The target was a bleomycin resistance protein from Bacteroidota. The site recognised by the binder, an antibody Fv, consisted mainly of strands and adjoining loops.

Target sequence: MKCNKTIPILRIFDYDKAIEFYVNWLGFKIDWEYPLEKNSPVYIQVSLNGLELHLSEHHGDSAPGAHVYVDCVGLKEFHKEITAKNYKYNSPGLEETFHGTWAVTINDPFFNRITFNEERN

Starting antibody: VH: QVQLVQSGAEVKKPGASVKVSCKASGYTSLNLVDHWVRQAPGQGLEWMGRISYLGGYTKYAPRLQDRVTMTRDTSTSTVYMELSSLRSEDTAVYYCARNRLGRRSEPGPMEYWGQGTTVTVSS VL: DVVMTQSPLSLPVTLGQPASISCKSSQSLVDDDGNIYLNWFQQRPGQSPRRLIYKASTRDSGVPDRFSGSGSGTDFTLKISRVEAEDVGVYYCMQHVEAPHTFGQGTRLEIK

Co-folded model of the target and the binder:
């Protein structure tokens, strides 16, 4: 067996709220979505600068309340960009962790969390 | 080039089941949806349902949902449609049709079609 | 279910002349972002259907430019600017705004 990448599947409950959070605020793009008609549960691939996520309205695909930890670079600039948009439901700080890294933790509307972490050296 | 090749013609008695396969040849992605559409002799097109390759999520036409099952085998690029409790009115050509996933109505359903499989239900 | 109504159901056309096929839906096929969930298909005699147009007006690869689609909301039109012998067949519109996806009754195009 040879693995190529890991793609987290996050539980969502509302397509429009997911788009508002991931796409309109955080800047993810939609790579594809299923189904293409409007009246069925949605399954979406979104991506941001190499990070790929699946977002699923199907109750069997994932549990709510997942936490995804993402190592990255350029976190300070990303934090500045999302802060400048003045998203009214979330204003995360850029924090120094007890491990000596920079981190931004963001809670989506579905109790999922994404922590972006950058090593200082 | 994607080509969809379906299994051969079937003759069945009322009350039996039929299982039709649809296999892709050439390059394909796993971000696909397969639809099944049937056409009774001299009639128009009737959508039967769809199945996603990723996740195996199905949606069936309500008129058929108690009798139709769709499955897929991603390792062989093959989808199956099974129709049970056959009746004479199920005599039709059964088509598979495939589309890639994209955004909203782009590229939309049924980009590519199989050659059709004739199913005849007679006593 | 969304009902799709085509007219005419039979369309005899002189070779080289234009043809026009109407498709009407029982509800809007356009979403809030302007996406249009209407496709056109051609079925030549003895053949499988072939998609001609998606999103009401975008031609598939390999479809001649004499085919054009237009419309929005509930009213859609397929036009052939100059009918050729190879255009004989049945034309279907289909909506995919909701499941079940539904087709019009078909329009049989013939050379008179």
């Amino acid at each position: 067996m040879k693995c190529n990448k890991t793609i987290p599947i996050l539980r969502i409950f509302d397509y429009d709220k997911a788009i508002e959070f991931y796409v309109n605020w955080l800047g993810f793009k939609i790579d594809w979505e299923y189904p293409l008609e409007k009246n069925s549960p949605v399954y979406i691939q979104v991506s941001l600068n190499g990070l790929e996520l699946h977002l699923s309205e199907h109750h069997g695909d994932s549990a709510p309340g997942a936490h995804v930890y993402v190592d990255c670079v350029g976190l300070k600039e990303f934090h500045k960009e999302i802060t400048a948009k003045n998203y009214k439901y979330n204003s995360p700080g850029l924090e120094e962790t007890f491990h000596g890294t920079w981190a931004v933790t963001i809670n989506d509307p579905f109790f999922n969390r994404i922590t972006f972490n950058e090593e200082r050296n | 080039q994607v080509q969809l090749v379906q299994s051969g013609a079937e003759v069945k008695k009322p009350g039996a089941s039929v299982k039709v396969s649809c296999k892709a040849s050439g390059y394909t992605s796993l971000n696909l949806v397969d639809h099944w559409v049937r056409q009774a002799p001299g009639q128009g097109l009737e959508w039967m349902g769809r199945i996603s390759y990723l996740g195996g999520y199905t949606k069936y036409a309500p008129r058929l949902q108690d009798r139709v099952t769709m499955t897929r085998d991603t390792s062989t690029s093959t989808v199956y449609m099974e129709l049970s409790s056959l009746r004479s009115e199920d005599t039709a050509v059964y088509y598979c049709a495939r589309n890639r996933l994209g955004r909203r109505s782009e590229p939309g359903p049924m980009e590519y079609w199989g050659q059709g499989t004739t199913v005849t239900v007679s006593s | 279910d969304v009902v799709m109504t085509q007219s005419p159901l039979s369309l005899p056309v002189t070779l080289g002349q234009p043809a026009s096929i109407s498709c009407k839906s029982s509800q809007s096929l356009v979403d809030d972002d302007g996406n249009i969930y209407l496709n056109w298909f051609q079925q030549r005699p003895g053949q499988s259907p072939r998609r001609l147009i998606y999103k009401a007006s975008t031609r598939d690869s390999g479809v001649p430019d004499r085919f054009s689609g237009s419309g929005s909301g509930t009213d859609f039109t397929l036009k052939i600017s100059r009918v050729e012998a190879e255009d004989v067949g049945v034309y279907y519109c289909m909506q995919h705004v909701e499941a079940p996806h539904t087709f019009g009754q078909g329009t049989r195009l013939e050379i008179k």

Residues are numbered sequentially along each chain, not by an antibody scheme. H: and L: mark the heavy and light chains, and unprefixed residues belong to the target. The strands presented the aromatics W32, Y34 and Y43, along with I30 and E33. A helix supplied Y15, and the loops included P35 to N39, H58 and D61.

All structures and changes in binding described here came from computation, not experiment. Each design was compared with the parent sequence, the best found up to that point.

## Design 1: H:Y57→F and L:A99→V

H:Y57, in CDR-H2, lay against Y34, Y43, H58 and D61, and hydrogen-bonded to D61 and, through its backbone, to Y34. L:A99, in CDR-L3, only grazed E37. With both substitutions in place, the binder was predicted to fall far short of the parent sequence. No reliable complex could be modelled. Losing the tyrosine hydroxyl, the likely partner of D61, may have mattered, but neither substitution was tested alone.

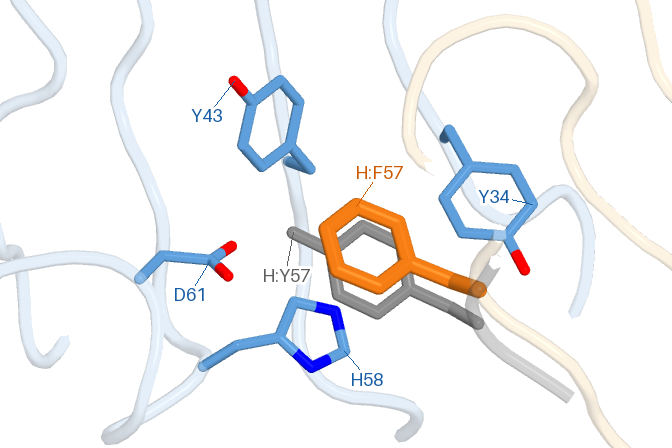
H:Y57→F near Y34, Y43, H58 and D61, with the old side chain in gray, the new one in orange and target residues in blue. Only one of the repeated predictions is pictured each time, with dashes for its possible hydrogen bonds; only those that persist from model to model count as bonds in the text.

## Design 2: L:A99→T

The same alanine at the edge of E37 became threonine. Weaker binding was computed. The threonine packed against E37, while L:H101 lost its hydrogen bond to that glutamate, suggesting that the branched side chain disturbed a useful polar contact.

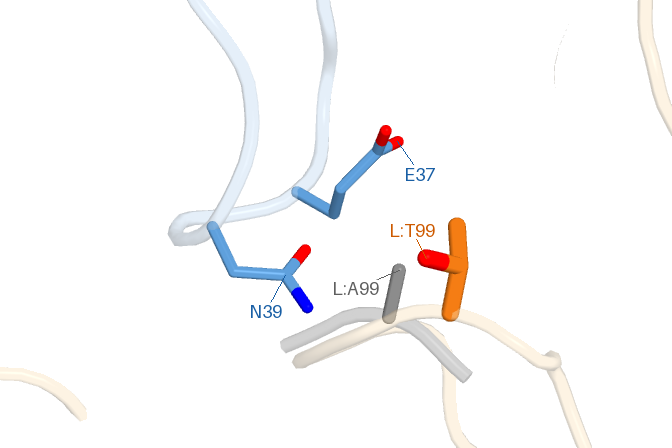
L:A99→T beside target residues E37 and N39.

## Design 3: H:R103→L and L:D31→E

H:R103, in CDR-H3, rested on I30, and L:D31, in CDR-L1, on K38. The modelled interface was plausibly less stable after these substitutions. Both contacts survived and L:E31 added a salt bridge to K38, but hydrogen bonds from H:R104 to Y15 and from L:H101 to E37 disappeared. These losses may have outweighed the new charge pair.

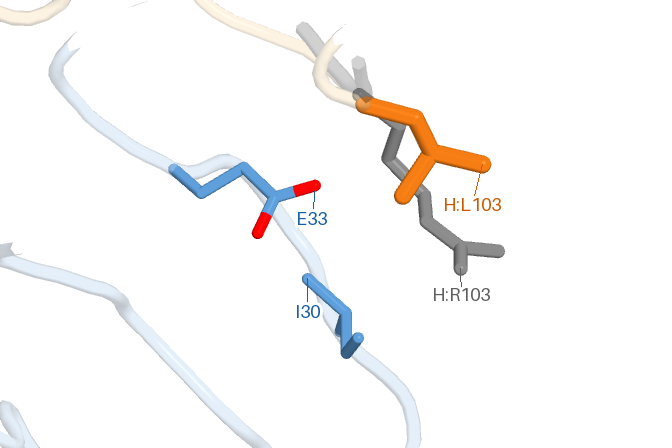
H:R103→L with target residues I30 and E33.

## Design 4: H:P107→S

H:P107, in CDR-H3, had no persistent contact with the target. Against the parent sequence, the computed outcome for serine was strongly positive, and the substitution was carried forward. Serine itself only brushed L36, but H:R103 and H:R104 gained hydrogen bonds to the backbones of I30 and E37, respectively, and L:Y37 reached L36. Removing the rigid proline probably let the loop settle more favourably.

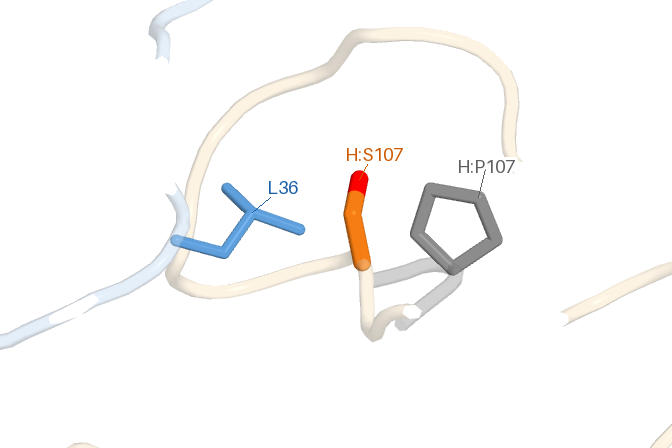
H:P107→S next to target residue L36.

## Design 5: L:H101→F

L:H101, in CDR-L3, both touched and hydrogen-bonded to E37. Phenylalanine was predicted to impair binding. It preserved the packing but could not donate a hydrogen bond, a likely cost beside a carboxylate. L:Y37 also lost contact with L36 and E37, and L:H96 lost its bond to the L36 backbone.

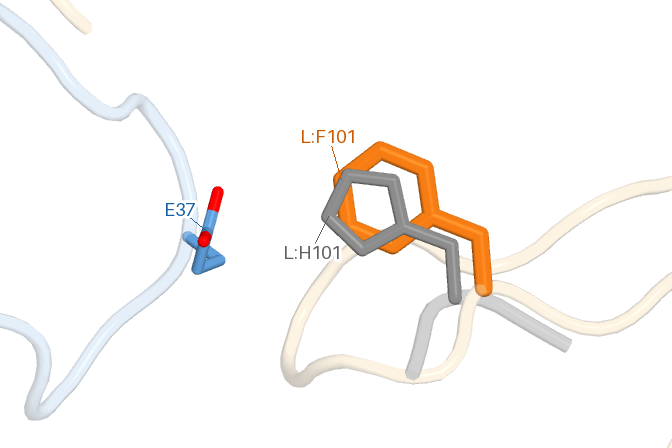
L:H101→F beside target residue E37.

## Design 6: H:S52→V and H:L101→M

H:S52, in CDR-H2, contacted Y34, while H:L101, in CDR-H3, spanned W32 and Y34. With this pair in place, the modelled binder appeared to underperform the parent sequence. Valine reached nothing new, methionine retained only W32, and H:R50 lost its hold on Y34. Poorer coverage of the aromatic patch was a plausible cause.

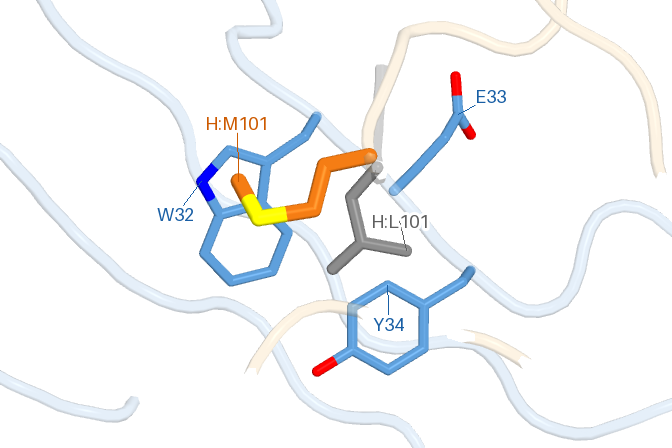
H:L101→M with target residues W32, E33 and Y34.

## Design 7: H:R50→K, L:Y37→R and L:H101→D

H:R50, in CDR-H2, lay against Y34 and P35, hydrogen-bonded to Y34 and formed a salt bridge with E37. L:Y37, in CDR-L1, lined L36, E37 and K38, and L:H101 bonded to E37. The calculation gave much weaker binding, and the antibody could not be placed with confidence. Aspartate near E37 and arginine near K38 might each have introduced repulsion.

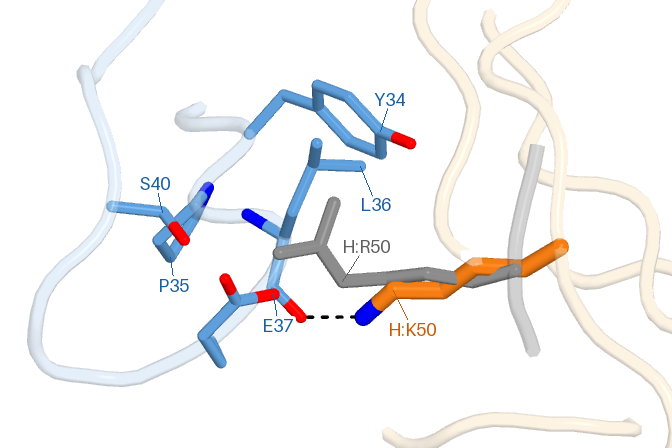
H:R50→K near target residues Y34, P35, L36, E37 and S40.

## Design 8: H:L54→M, H:P109→I and L:Y37→T

H:L54, in CDR-H2, sat on W32, H:P109, in CDR-H3, skimmed L36, and L:Y37 lined L36 to K38. The resulting interface was predicted to be far less stable. Methionine exchanged W32 for Y43, isoleucine remained peripheral, and threonine made no lasting contact. The hydrogen bonds gained in design 4 also vanished, so the damage may have been spread across several loops.

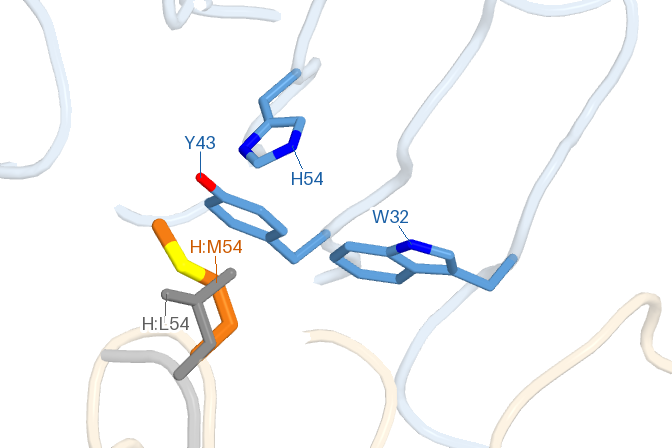
H:L54→M among target residues W32, Y43 and H54.

## Design 9: H:S52→F, H:G55→M and L:H101→F

H:S52 touched only Y34, nearby H:G55 had no stable contact, and L:H101 hydrogen-bonded to E37. The computed outcome was positive for binding, and all three substitutions entered the parent sequence. H:F52 packed against W32, Y34 and Y43, H:M55 against Y43, and L:F101 against E37. Since L:H101→F had been unfavourable alone, the gain probably came from fuller coverage of the aromatic patch by the heavy-chain pair.

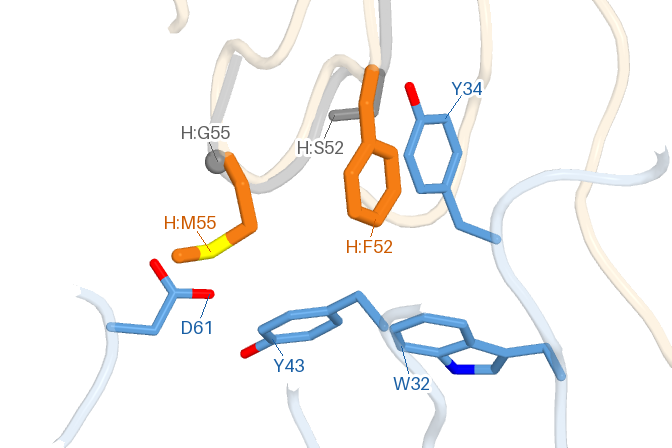
H:S52→F and H:G55→M with target residues W32, Y34, Y43 and D61.

## Design 10: H:F52→V

Valine replaced the phenylalanine spanning W32, Y34 and Y43. In the model, this appeared to impair binding severely. Valine reached only Y34, while H:V33 lost contact with Y34 and H:L54 with W32. This single substitution isolated the importance of the ring, which probably bridged a surface too broad for a short side chain.

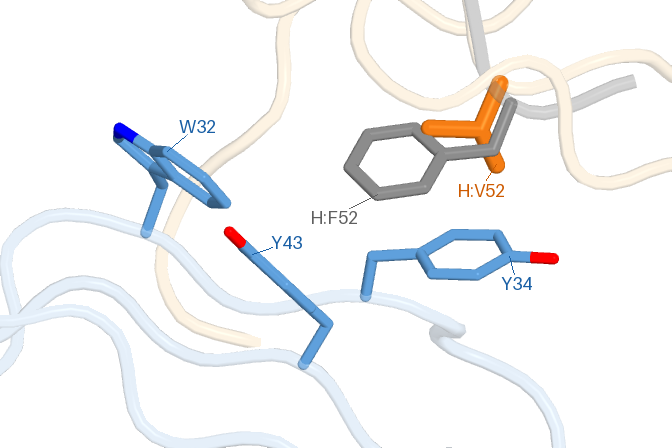
H:F52→V facing target residues W32, Y34 and Y43.

## Design 11: L:Y37→F

This substitution removed the hydroxyl from the tyrosine lining L36, E37 and K38. The binder was predicted to roughly match the parent sequence, which was retained. Phenylalanine kept E37 and K38, while H:R104 picked up L36 but lost its salt bridge to E33. The hydroxyl therefore seemed dispensable.

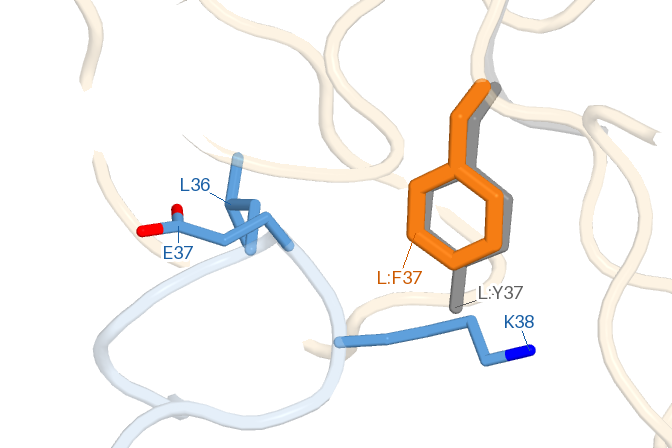
L:Y37→F alongside target residues L36, E37 and K38.

## Design 12: H:F52→I, H:G102→K and L:V97→W

H:F52 covered the aromatic patch. H:G102, in CDR-H3, shared a main-chain hydrogen bond with E33, as L:V97, in CDR-L3, did with K38, which it also packed against. Much weaker binding was computed. Those bonds persisted, but isoleucine contacted only Y34, and H:R104 came close to the like-charged K38. Loss of the ring was a likely contributor, as in design 10, although the other substitutions may have added to it.

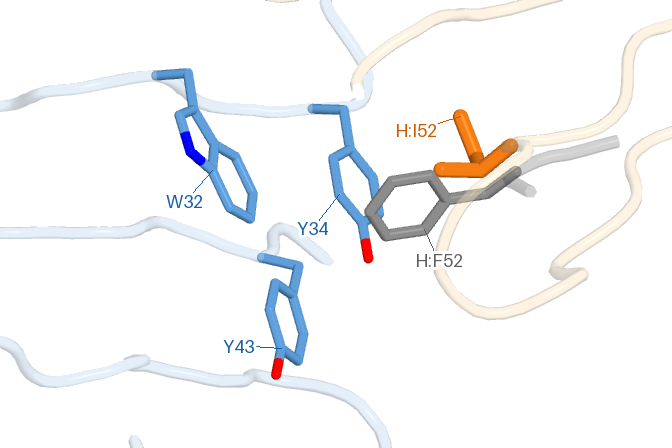
H:F52→I facing target residues W32, Y34 and Y43.

## Design 13: H:R50→V

H:R50 packed against and hydrogen-bonded to Y34, and paired with E37. With valine there, the modelled interface was plausibly as stable as before, and the parent sequence stood. Valine scarcely reached Y34, but H:K59 took over the salt bridge to E37, and H:R104 bonded to Y15 and the P35 backbone. These contacts may have compensated for the missing arginine.

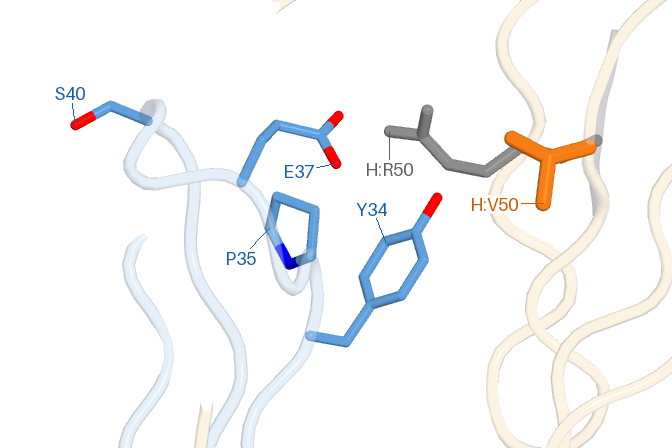
H:R50→V near target residues Y34, P35, E37 and S40.

## Design 14: L:H96→Y and L:E98→Q

In CDR-L3, L:H96 lay against L36 and bonded to its backbone, while L:E98 grazed E37. The computed comparison favoured the new design, and both substitutions were kept. Each new residue only brushed E37, and L:V97 lost its main-chain bond to K38, but H:R104 gained hydrogen bonds to Y15 and the backbones of P35 and L36. The benefit may have come from this rearrangement or from removing a negative charge near E37.

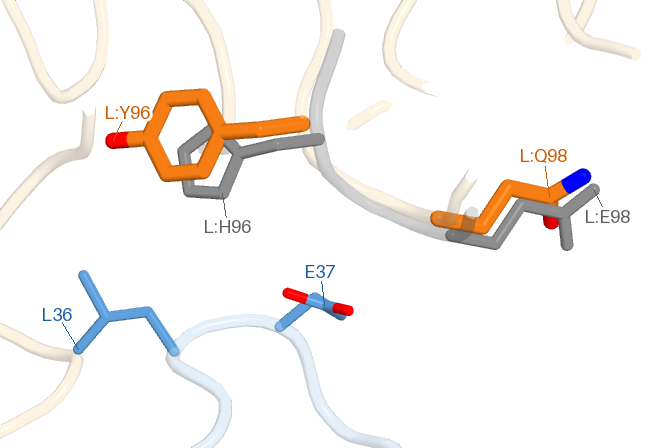
L:H96→Y and L:E98→Q with target residues L36 and E37.

## Design 15: H:G102→Y, H:G108→M and L:F101→K

In CDR-H3, H:G102 bonded to the E33 backbone and H:G108 skimmed L36, while L:F101 rested on E37. Together, the substitutions were predicted to impair binding. Tyrosine kept the backbone bond, methionine found no steady partner, and lysine hardly touched E37 despite its complementary charge. Reduced packing around E37 and loss of the bond from H:R104 to Y15 may have been responsible.

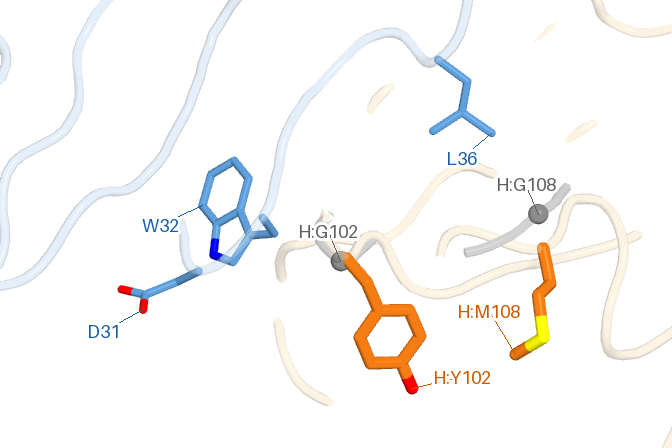
H:G102→Y and H:G108→M with target residues D31, W32 and L36.

## Design 16: L:Y96→N

L:Y96 made only marginal contact with E37. With asparagine in place, the modelled binder appeared about equal to the parent sequence, which was left unchanged. Asparagine grazed L36 and E37, L:Y37 engaged L36, and H:R104 lost its bond to Y15. The gain in design 14 thus seemed not to require a tyrosine here.

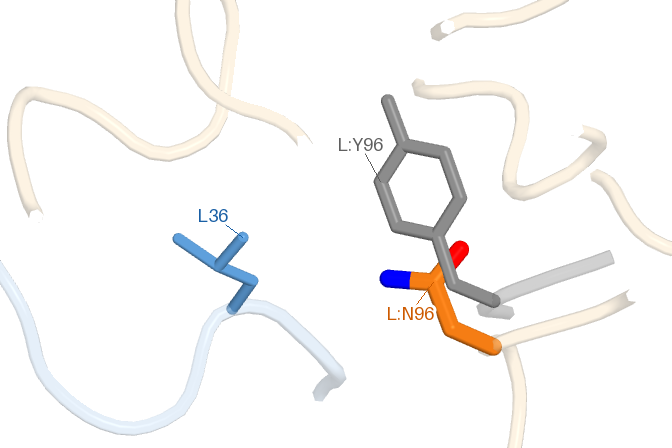
L:Y96→N next to target residue L36.

## Design 17: H:N31→V, H:Y57→S and H:R104→L

H:N31, in CDR-H1, touched W32, and H:Y57 contacted Y34, Y43, H58 and D61. H:R104 formed a salt bridge with E33, touched K38 and hydrogen-bonded to Y15 and the loop backbone. Binding was computed to be much weaker. Valine kept W32, but serine scarcely reached Y34, and leucine retained only L36 packing and a backbone bond to E33. L:D32 and L:D33 also lost their salt bridges to K38. Removing the well-connected tyrosine and arginine was the likeliest cause, though their effects were not separated.

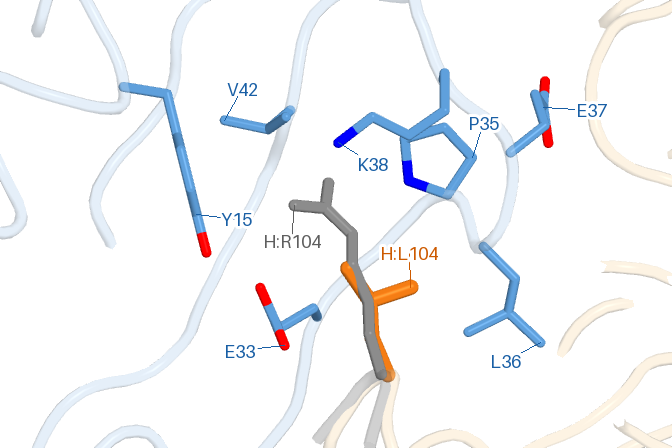
H:R104→L among target residues Y15, E33, P35 to K38 and V42.

## What the predictions favoured

Design 14 was the best overall and was predicted to bind far better than the starting antibody. It carried H:S52→F, H:G55→M, H:P107→S, L:H96→Y, L:E98→Q and L:H101→F.

Final antibody: VH: QVQLVQSGAEVKKPGASVKVSCKASGYTSLNLVDHWVRQAPGQGLEWMGRIFYLMGYTKYAPRLQDRVTMTRDTSTSTVYMELSSLRSEDTAVYYCARNRLGRRSESGPMEYWGQGTTVTVSS VL: DVVMTQSPLSLPVTLGQPASISCKSSQSLVDDDGNIYLNWFQQRPGQSPRRLIYKASTRDSGVPDRFSGSGSGTDFTLKISRVEAEDVGVYYCMQYVQAPFTFGQGTRLEIK

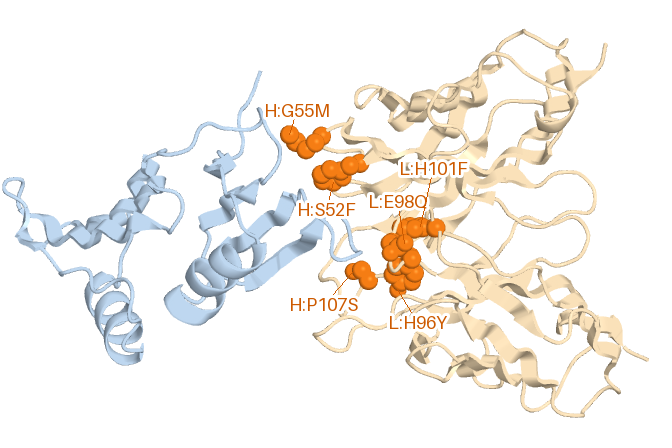
The final complex, with the target in pale blue, the binder in pale orange and side chains that differ from the start as orange spheres.

The predictions favoured broad hydrophobic coverage of W32, Y34 and Y43. The clearest preference was for an aromatic ring at H:52, accompanied by H:L54, H:M55 and H:L101, with H:Y57 extending a hydrogen bond to D61. In CDR-H3, they favoured serine over proline at H:107, and the best design used arginine at H:104 to engage E33, Y15 and the loop backbone. On the light chain, it placed aspartates at L:32 and L:33 against K38, and an aromatic ring at L:37 against E37. Phenylalanine at L:37, valine at H:50 and asparagine at L:96 were each tolerated.

The predictions argued against short, branched side chains at H:52 and threonine at L:99. At L:101, the only isolated comparison preferred hydrogen-bonding histidine to the phenylalanine that was carried forward. Replacing H:Y57 or H:R104, removing the ring at L:37 and placing aspartate or lysine at L:101 were also disfavoured, though each was tested only in combination. Adding a salt bridge to K38 did not rescue predicted binding when packing and hydrogen bonds were lost elsewhere.